# Fitting a helical minibinder to a bacterial lysozyme inhibitor

A tyrosine stands out at this site on the target, a bacterial lysozyme inhibitor. It sits on a β-strand among valines, leucines and a proline, offering both an aromatic face and a hydroxyl group.

Target sequence: MKKTFALAAMMAAIAPNLASAADEMIQTKYACEGGKTLDVVYVGDYAVMLQMDELVPLKRAKSASGVRYISASKNYTYELWGKGNDMNLSTHDGGKEQTVLSSCKP

Starting binder, 78 residues: SLSEEEEFLRELDEFEREVAEAEEAFEAGEYGEEEYERGRDDFADIRRILRYLRREVRRGADLAELREIFEAVRRAFR

A model of the two together, with the target as the first chain:
């Protein structure tokens, strides 16, 4: 008899635009420019960035276009943003925006 | 407060038991390769998130945000 786990839904290649009230946890593995990668788990209003031994939760924020997730720390803020399947990761160190990862695609 | 932290940690413990039981049942089942890999990855992701939440509770982080993340994971798990 096969047993299906409720969280086994196949990840669509799309970052959750308007991550609706759907009760899903979706991991997206991005390939970015420069051979770099980024793993993100989308759950509720959060994008949880998965690094080797670290997690950085980003909360969905208002955006004029596309999707935007931000975190706040004492020293800087990560921002994950983009439209459709083209995402970017930036930091705001001392108020200066610096691109960390660009053109990240599932 | 300490009582809020203790209650949240208790909720995390209870959920970890639920996840462990589900993972055991999952491992006893039969799946195609893709289906098995997705399930295994999902359980690993849940455990990493729960470990993070527990660490942050013990460090005295803002429980409201941690609880929102926890509830989102719990809803998705069901």
């Amino acid at each position: 008899m096969k047993k299906t786990f409720a969280l086994a839904a196949m990840m669509a290649a799309i970052a959750p635009n308007l991550a609706s009230a759907a009760d899903e946890m979706i991991q997206t593995k991005y390939a970015c420019e420069g051979g770099k990668t980024l793993d993100v788990v989308y759950v509720g209003d959060y994008a949880v960035m998965l690094q080797m031994d670290e997690l950085v939760p980003l909360k969905r924020a208002k955006s004029a276009s596309g999707v935007r997730y931000i975190s706040a720390s004492k020293n800087y803020t990560y921002e994950l943003w983009g439209k459709g399947n083209d995402m970017n990761l930036s930091t705001h160190d001392g108020g200066k925006e610096q691109t960390v990862l660009s053109s990240c695609k599932p | 407060s300490l009582s809020e932290e203790e209650e949240f940690l208790r909720e995390l413990d209870e959920f970890e038991r639920e996840v462990a039981e589900a993972e055991e049942a999952f491992e006893a089942g039969e799946y195609g390769e893709e289906e098995y890999e997705r399930g295994r990855d999902d359980f690993a992701d849940i455990r990493r998130i729960l470990r993070y939440l527990r660490r942050e509770v013990r460090r005295g982080a803002d429980l409201a945000e941690l609880r929102e993340i926890f509830e989102a994971v719990r809803r998705a798990f069901r």

The binder meets target Tyr46 and its surroundings with helices 2 and 3. All structures and outcomes here are computed rather than measured, so read every effect on binding as a prediction. Each round edits the current lead, initially the starting design, and is compared with it.

## The strands and their edges

Round 1. Binder Asp45 in helix 2 rests against target Val41, and binder Ile69 in helix 3 against target Tyr46 and Pro57. What does D45F/I69V do?

Prediction: Modeled binding is far weaker, and no reliable complex emerges. A phenyl ring may crowd the strand, or the shorter valine may cover too little surface.

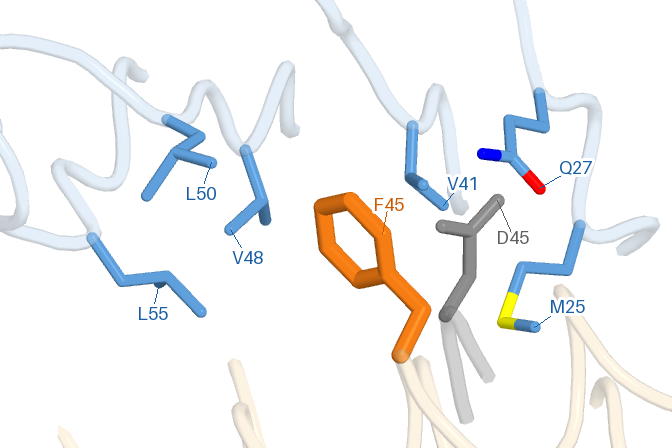
D45F near target Val41, Val48 and Leu50, with the old side chain gray, the new one orange and target residues blue. The close-ups each come from a single predicted structure, whose polar contacts are dashed; the description keeps to bonds found in a majority of the models.

Round 2. In helix 3, Ala72 touches target Val43 and Ala76 touches target Glu24 and Met25, while Ala22 in helix 1 has no steady partner. How does A22W/A72L/A76H fare?

Prediction: It scores far below the current lead and cannot be placed with confidence. The two interface alanines may occupy gaps too tight for larger groups.

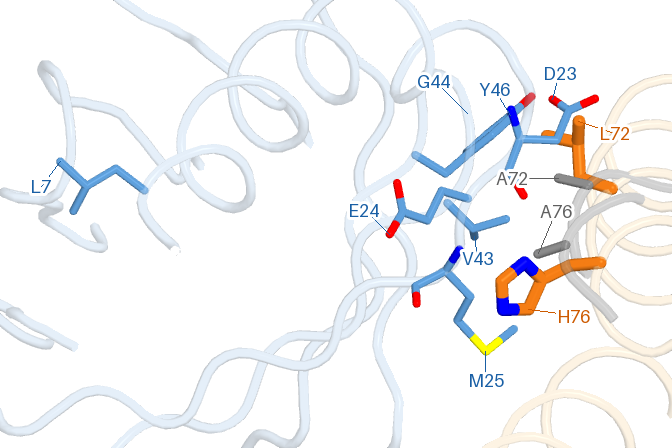
A76H and A72L beside target Glu24, Met25 and Val43.

Round 3. Arg48 in helix 2 lies against target Leu50, and Arg75 in helix 3 against target Asp23. What follows from R48Q/R75K?

Prediction: Predicted binding is about the same, so the current lead stays. Binder Gln48 meets target Leu55 and binder Lys75 forms a salt bridge with target Asp23, but binder Phe77 leaves target Leu7. Gains and losses may cancel.

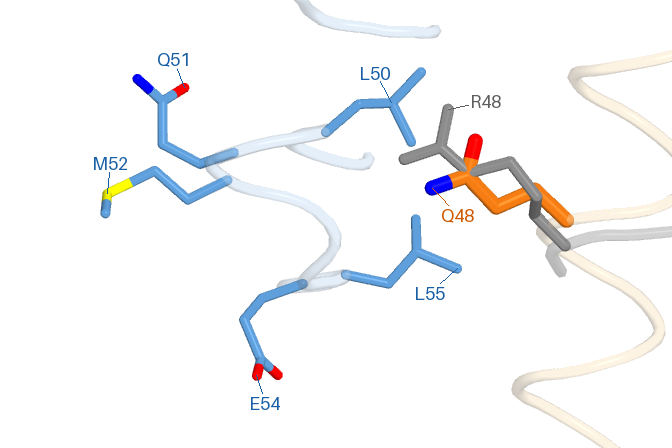
R48Q near target Leu50, Met52 and Leu55.

Round 4. Glu68 in helix 3 hydrogen-bonds to target Tyr46 and pairs with target Lys59. In helix 2, Arg38 and Arg48 touch target Met10 and Leu50, respectively. What happens with R38M/R48Y/E68L?

Prediction: The edits are expected to reduce affinity sharply, and the binding geometry becomes uncertain. Leucine can make neither of the glutamate's polar bonds, which is one plausible cause.

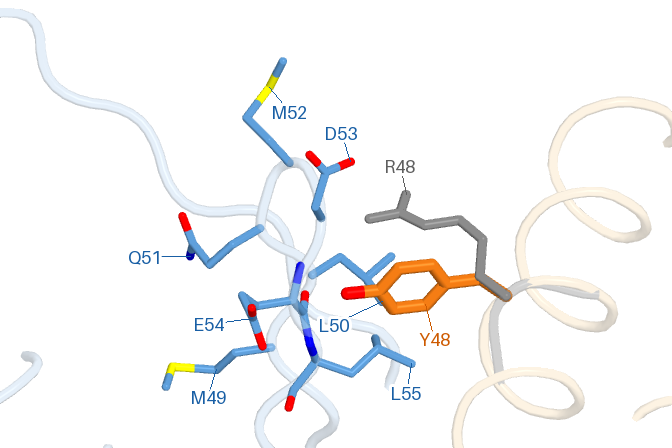
R48Y among target Leu50, Met52 and Glu54.

Round 5. Tyr52 in helix 2 covers target Leu55 and Pro57, and binder Arg75 adjoins target Asp23. Where does Y52W/R75Y rank?

Prediction: This is a much poorer predicted binder, with no dependable pose to explain why. Removing a positive charge beside the target aspartate may contribute.

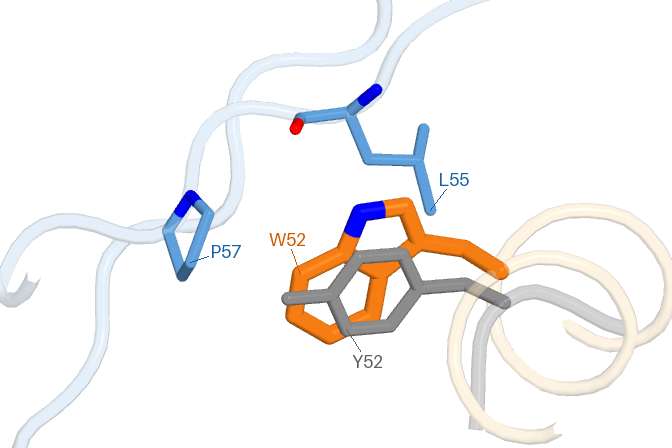
Y52W with target Leu55 and Pro57.

## Helix 2 along the sheet

Round 6. Binder Asp45 contacts target Val41, whereas Glu34 and Phe43, also in helix 2, have no consistent contact. What is the effect of E34K/F43W/D45P?

Prediction: Predicted binding is stronger, and this variant becomes the current lead. Binder Pro45 only grazes target Met25, Gln27 and Val41, and the other two new residues find no steady partner. The pose shifts, pairing binder Arg55 with target Glu54 and parting binder Phe77 from target Leu7. Taking a carboxylate off a nonpolar surface may help, though no edit is tested alone.

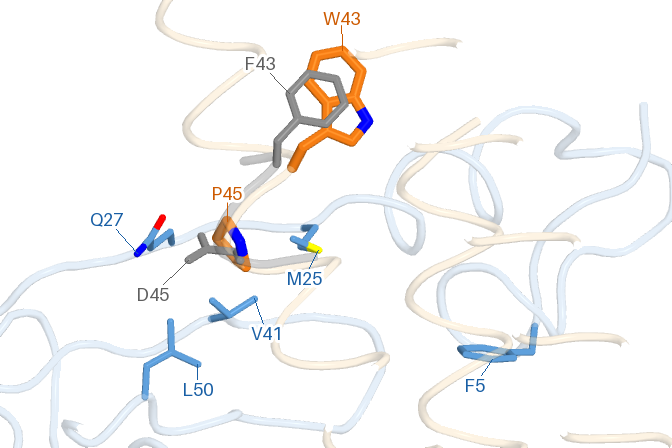
D45P and F43W with target Phe5, Met25, Gln27 and Val41.

Round 7. Binder Arg48 now hydrogen-bonds to the backbone of target Met52 as well as touching target Leu50. Binder Ile69 still meets target Tyr46 and Pro57. How does R48V/I69V compare?

Prediction: The pair is predicted to destabilize the complex greatly. Binder Val48 merely skims the surface, although binder Val69 adds target Val48 to its partners. The shift costs contacts elsewhere, including the salt bridge to target Glu54, and these losses may outweigh new packing around target Met25.

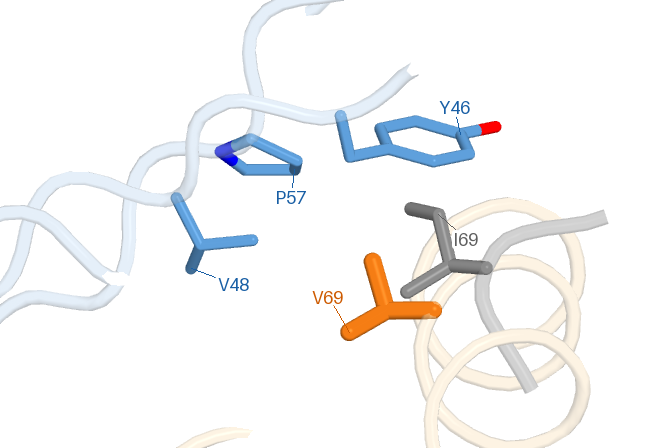
I69V beside target Tyr46, Val48 and Pro57.

Round 8. Binder Pro45 brushes target Met25, Gln27 and Val41, while binder Tyr52 spans target Leu55 and Pro57. What comes of P45V/Y52I?

Prediction: It scores below the current lead. Binder Val45 sits more firmly on target Met25 and Val41, but binder Ile52 keeps only target Pro57. The polar links to target Met52 and Glu54 vanish, and a new backbone hydrogen bond at target Asp53 apparently fails to compensate.

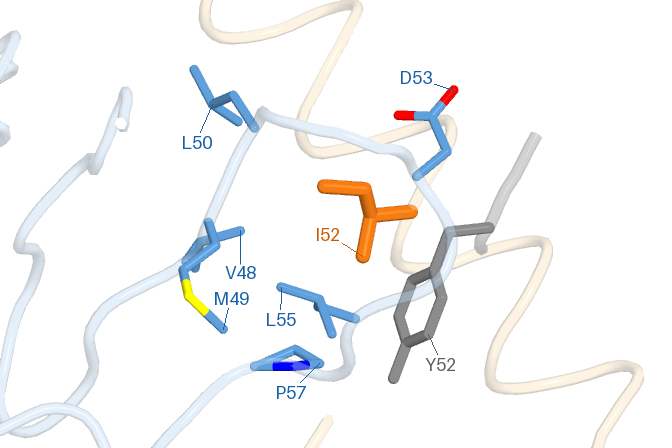
Y52I near target Asp53, Leu55 and Pro57.

## The face of helix 3

Round 9. Binder Glu68 bonds with target Tyr46 and Lys59, and binder Ala76 nestles against target Glu24 and Met25. What does E68W/A76G bring?

Prediction: Expected affinity falls steeply, and the model finds no convincing arrangement. Tryptophan cannot keep the salt bridge, and glycine removes a methyl group while tending to loosen helices. Either could be responsible.

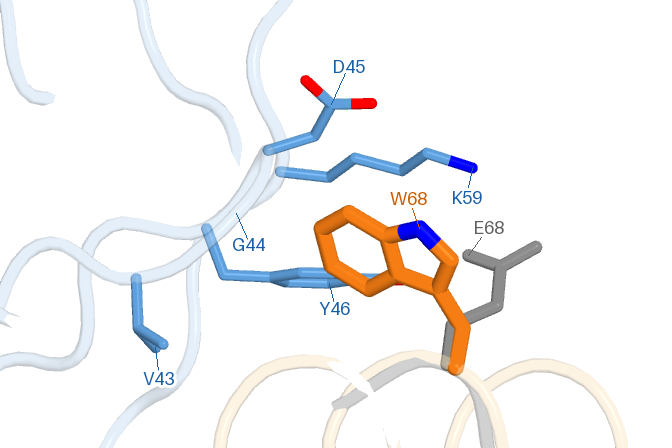
E68W near target Tyr46 and Lys59.

Round 10. Binder Arg48 reaches target Leu50 and the Met52 backbone, while Val73 in helix 3 leans on target Val43. How does R48N/V73H turn out?

Prediction: Computed binding is much weaker, with the binder's position unresolved. A polar histidine ring may suit the target valine poorly, though the short asparagine could also matter.

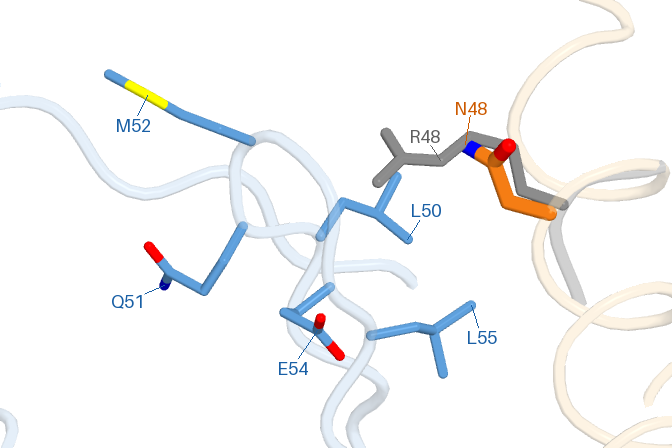
R48N beside target Leu50, Met52 and Glu54.

Round 11. In helix 3, Glu65 touches target Tyr46 and Ala72 touches target Val43. What should we expect of E65W/A72M?

Prediction: The variant scores far below the current lead and yields no trustworthy pose. As in round 2, the result is consistent with limited room at binder position 72, but an added tryptophan again clouds the cause.

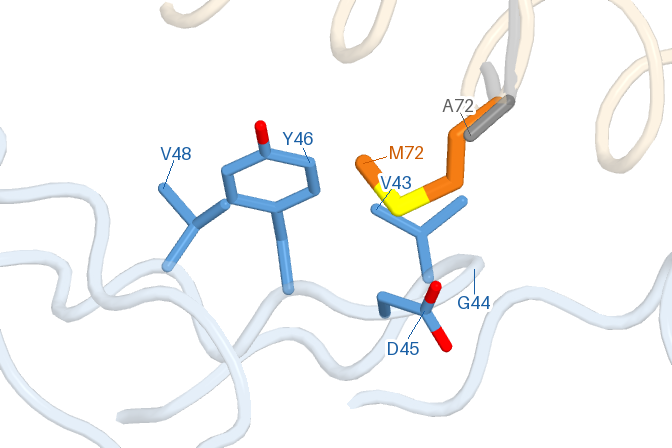
A72M with target Val43, Tyr46 and Val48.

## The patch around target Leu55 and Pro57

Round 12. Ile49 in helix 2 lightly touches target Val41, Val48 and Leu55. Binder Tyr52 covers target Leu55 and Pro57, and binder Ala76 meets target Glu24 and Met25. What does I49L/Y52W/A76S do?

Prediction: It is a far poorer predicted binder. The tryptophan and serine retain the old partners, and binder Leu49 settles on target Met25 and Val48, so the contacts do not explain the drop. Burying the serine hydroxyl is one possible cost.

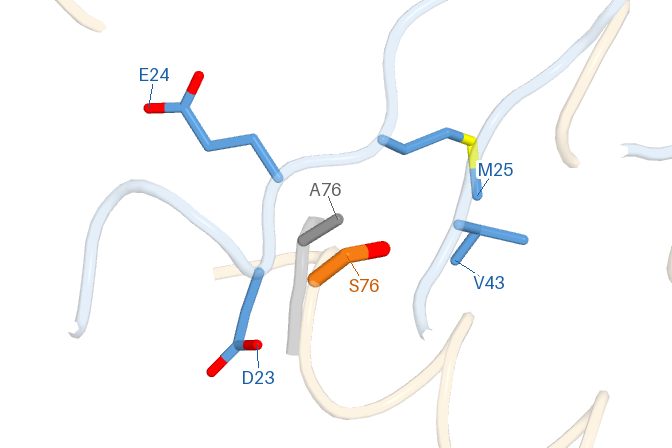
A76S beside target Glu24 and Met25.

Round 13. With binder Tyr52 on target Leu55 and Pro57, and binder Val73 on target Val43, how does Y52W/V73L fare?

Prediction: Expected affinity is essentially unchanged, and the edits are not kept. Binder Trp52 covers the same pair, while binder Leu73 just reaches target Met25 and Val43. Tryptophan seems tolerable here, which casts suspicion on its companion edits in rounds 5 and 12.

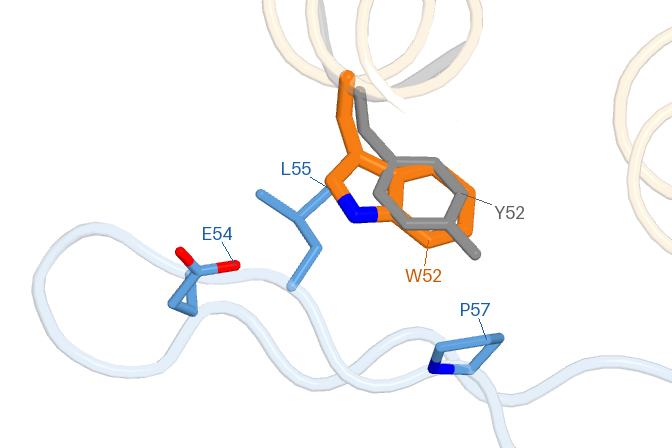
Y52W near target Glu54, Leu55 and Pro57.

Round 14. Asp41 in helix 2 has no steady partner, and binder Ile49 grazes target Val41, Val48 and Leu55. What results from D41E/I49V?

Prediction: These edits are expected to reduce affinity. Binder Val49 rests on target Met25 and Val41, and binder Glu41 remains unengaged. As in round 8, the pose moves and the polar links to target Met52 and Glu54 break, perhaps costing more than the packing returns.

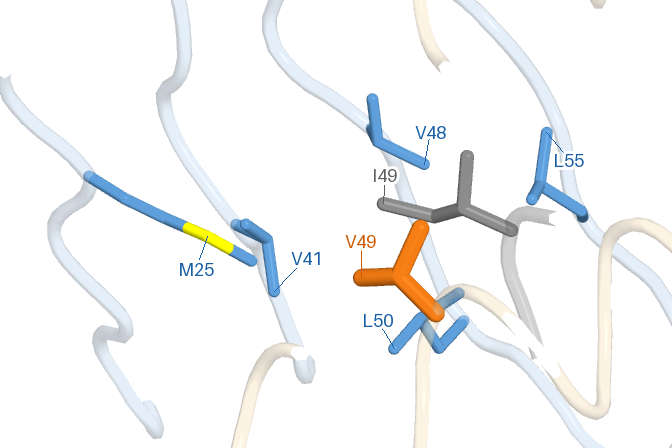
I49V among target Met25, Val41, Val48 and Leu55.

Round 15. Binder Trp43 makes no lasting contact, and binder Ile69 sits on target Tyr46 and Pro57. Where does W43F/I69F land?

Prediction: It scores above the current lead and replaces it. Binder Phe69 lies against target Tyr46, Val48 and Pro57 and makes a backbone hydrogen bond to that tyrosine, which trades binder Glu65 and Glu68 for binder Ala72. The restored binder Phe43 meets target Phe5. The ring at position 69 probably fills the nonpolar patch better, though both edits may contribute.

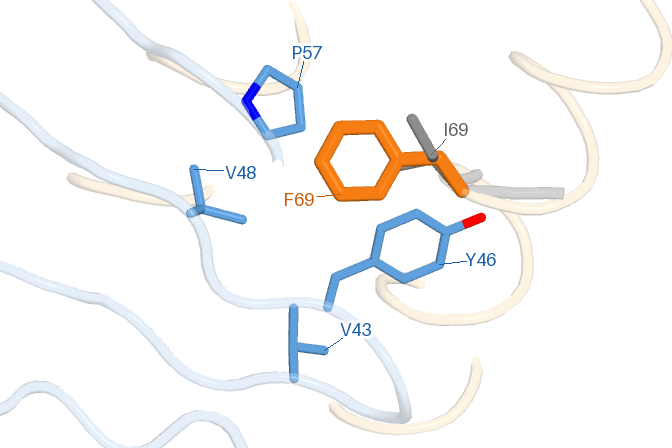
I69F with target Tyr46, Val48 and Pro57.

Round 16. Binder Arg48 touches target Leu50 and bonds to the backbone of target Met52 and Glu54. Binder Tyr52 remains on target Leu55 and Pro57. What happens with R48V/Y52R?

Prediction: The variant scores about level with the current lead, which is retained. Binder Val48 hardly reaches target Leu50, but binder Arg52 hydrogen-bonds to the backbone of target Leu50, Met52 and Asp53. One arginine seems to take over the other's role from a helical turn away.

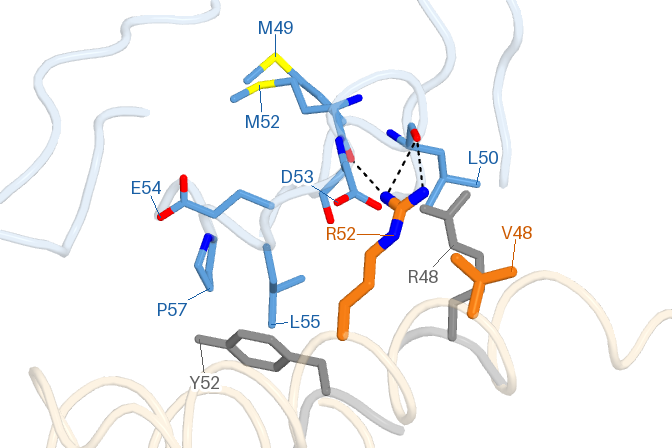
Y52R and R48V near target Leu50, Met52 and Asp53.

## The flank around target Met25

Round 17. Binder Arg38 skims target Glu24, binder Tyr52 covers target Leu55 and Pro57, and binder Arg75 forms a salt bridge with target Asp23. How does R38K/Y52H/R75A compare?

Prediction: Predicted binding is weaker. Binder His52 keeps both partners, but binder Lys38 has no steady contact and binder Ala75 only brushes target Asp23. The lost charge pair and the smaller, more polar ring are both plausible causes.

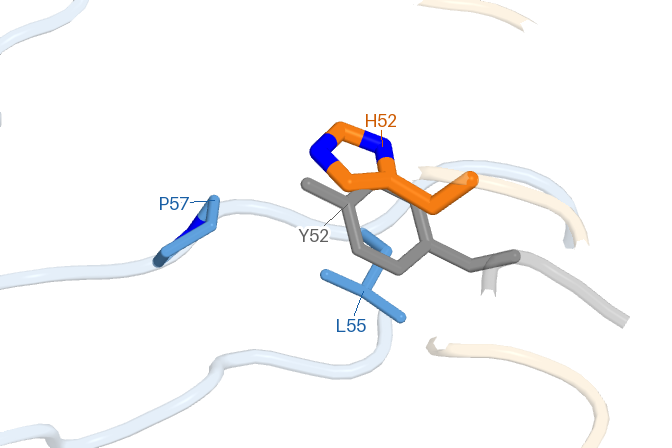
Y52H beside target Leu55 and Pro57.

Round 18. Asp42 in helix 2 grazes target Met25, and binder Ile49 grazes target Met25 and Leu55. Binder Phe69 engages target Tyr46, Val48 and Pro57. What follows from D42S/I49L/F69L?

Prediction: The set is predicted to destabilize the complex. Binder Ser42 finds target Leu7, and binder Leu49 meets target Val48 and Leu55. Binder Leu69, however, loses target Val48 and the hydrogen bond to target Tyr46, and the salt bridge to target Asp23 also goes. Leucine may fill this patch less fully than phenylalanine.

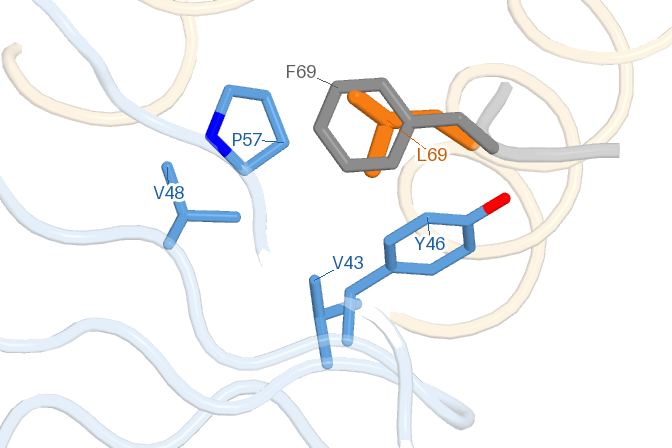
F69L among target Tyr46, Val48 and Pro57.

Round 19. Binder Asp42 and Pro45 both lightly touch target Met25, and the proline also brushes target Gln27 and Val41. What does D42L/P45A do?

Prediction: The pair is expected to enhance affinity and is carried forward. Binder Leu42 lies against target Ala21 and Met25, while binder Ala45 skims target Val41 and Leu50. Binder Phe43 gains target Leu18, and the backbone of binder Ala76 bonds to target Ser20 and Ala21, although the salt bridge to target Asp23 is lost. Leucine likely suits this nonpolar flank, and alanine favors a helix more than proline does, but their shares cannot be separated.

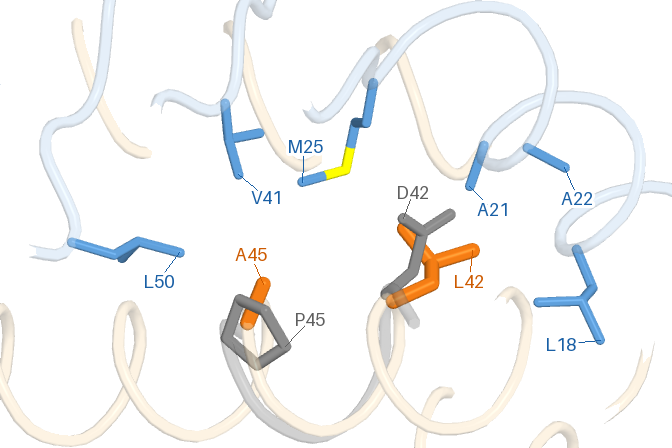
D42L and P45A with target Leu18, Ala21, Met25 and Val41.

## The whole interface

The round 19 variant is the best of the series. It differs from the start by E34K/D42L/D45A/I69F and is a far better predicted binder, with a confidently modeled interface.

Final sequence: SLSEEEEFLRELDEFEREVAEAEEAFEAGEYGEKEYERGRDLFAAIRRILRYLRREVRRGADLAELREFFEAVRRAFR

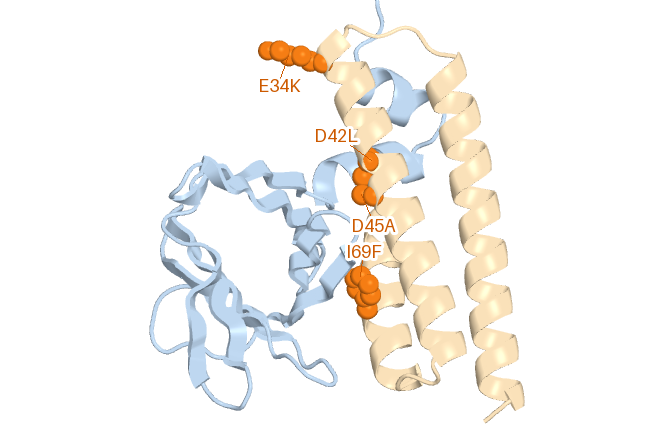
The final complex, with the target pale blue, the binder pale orange and side chains that differ from the start as orange spheres.

Because every edit came with others, the preferences at single positions are inferences. The predictions favor a nonpolar center, with phenylalanine at binder position 69 against target Tyr46, Val48 and Pro57, isoleucine at 49 against target Leu55, and a large aromatic at 52 over target Leu55 and Pro57. On the flank, binder Leu42 and Ile46 cover target Met25, while binder Phe26 and Phe43 meet target Leu18. Alanine suits binder positions 45, 72 and 76.

At the rim, the predictions favor binder Glu68 opposite target Lys59 and an arginine that can reach the backbone around target Met52, from binder position 48 or about equally well from 52.

They disfavor variants that put bulk at binder positions 45 or 72, replace binder Ile49 or Ala76, shrink the side chain at 69, or remove the charge at 68.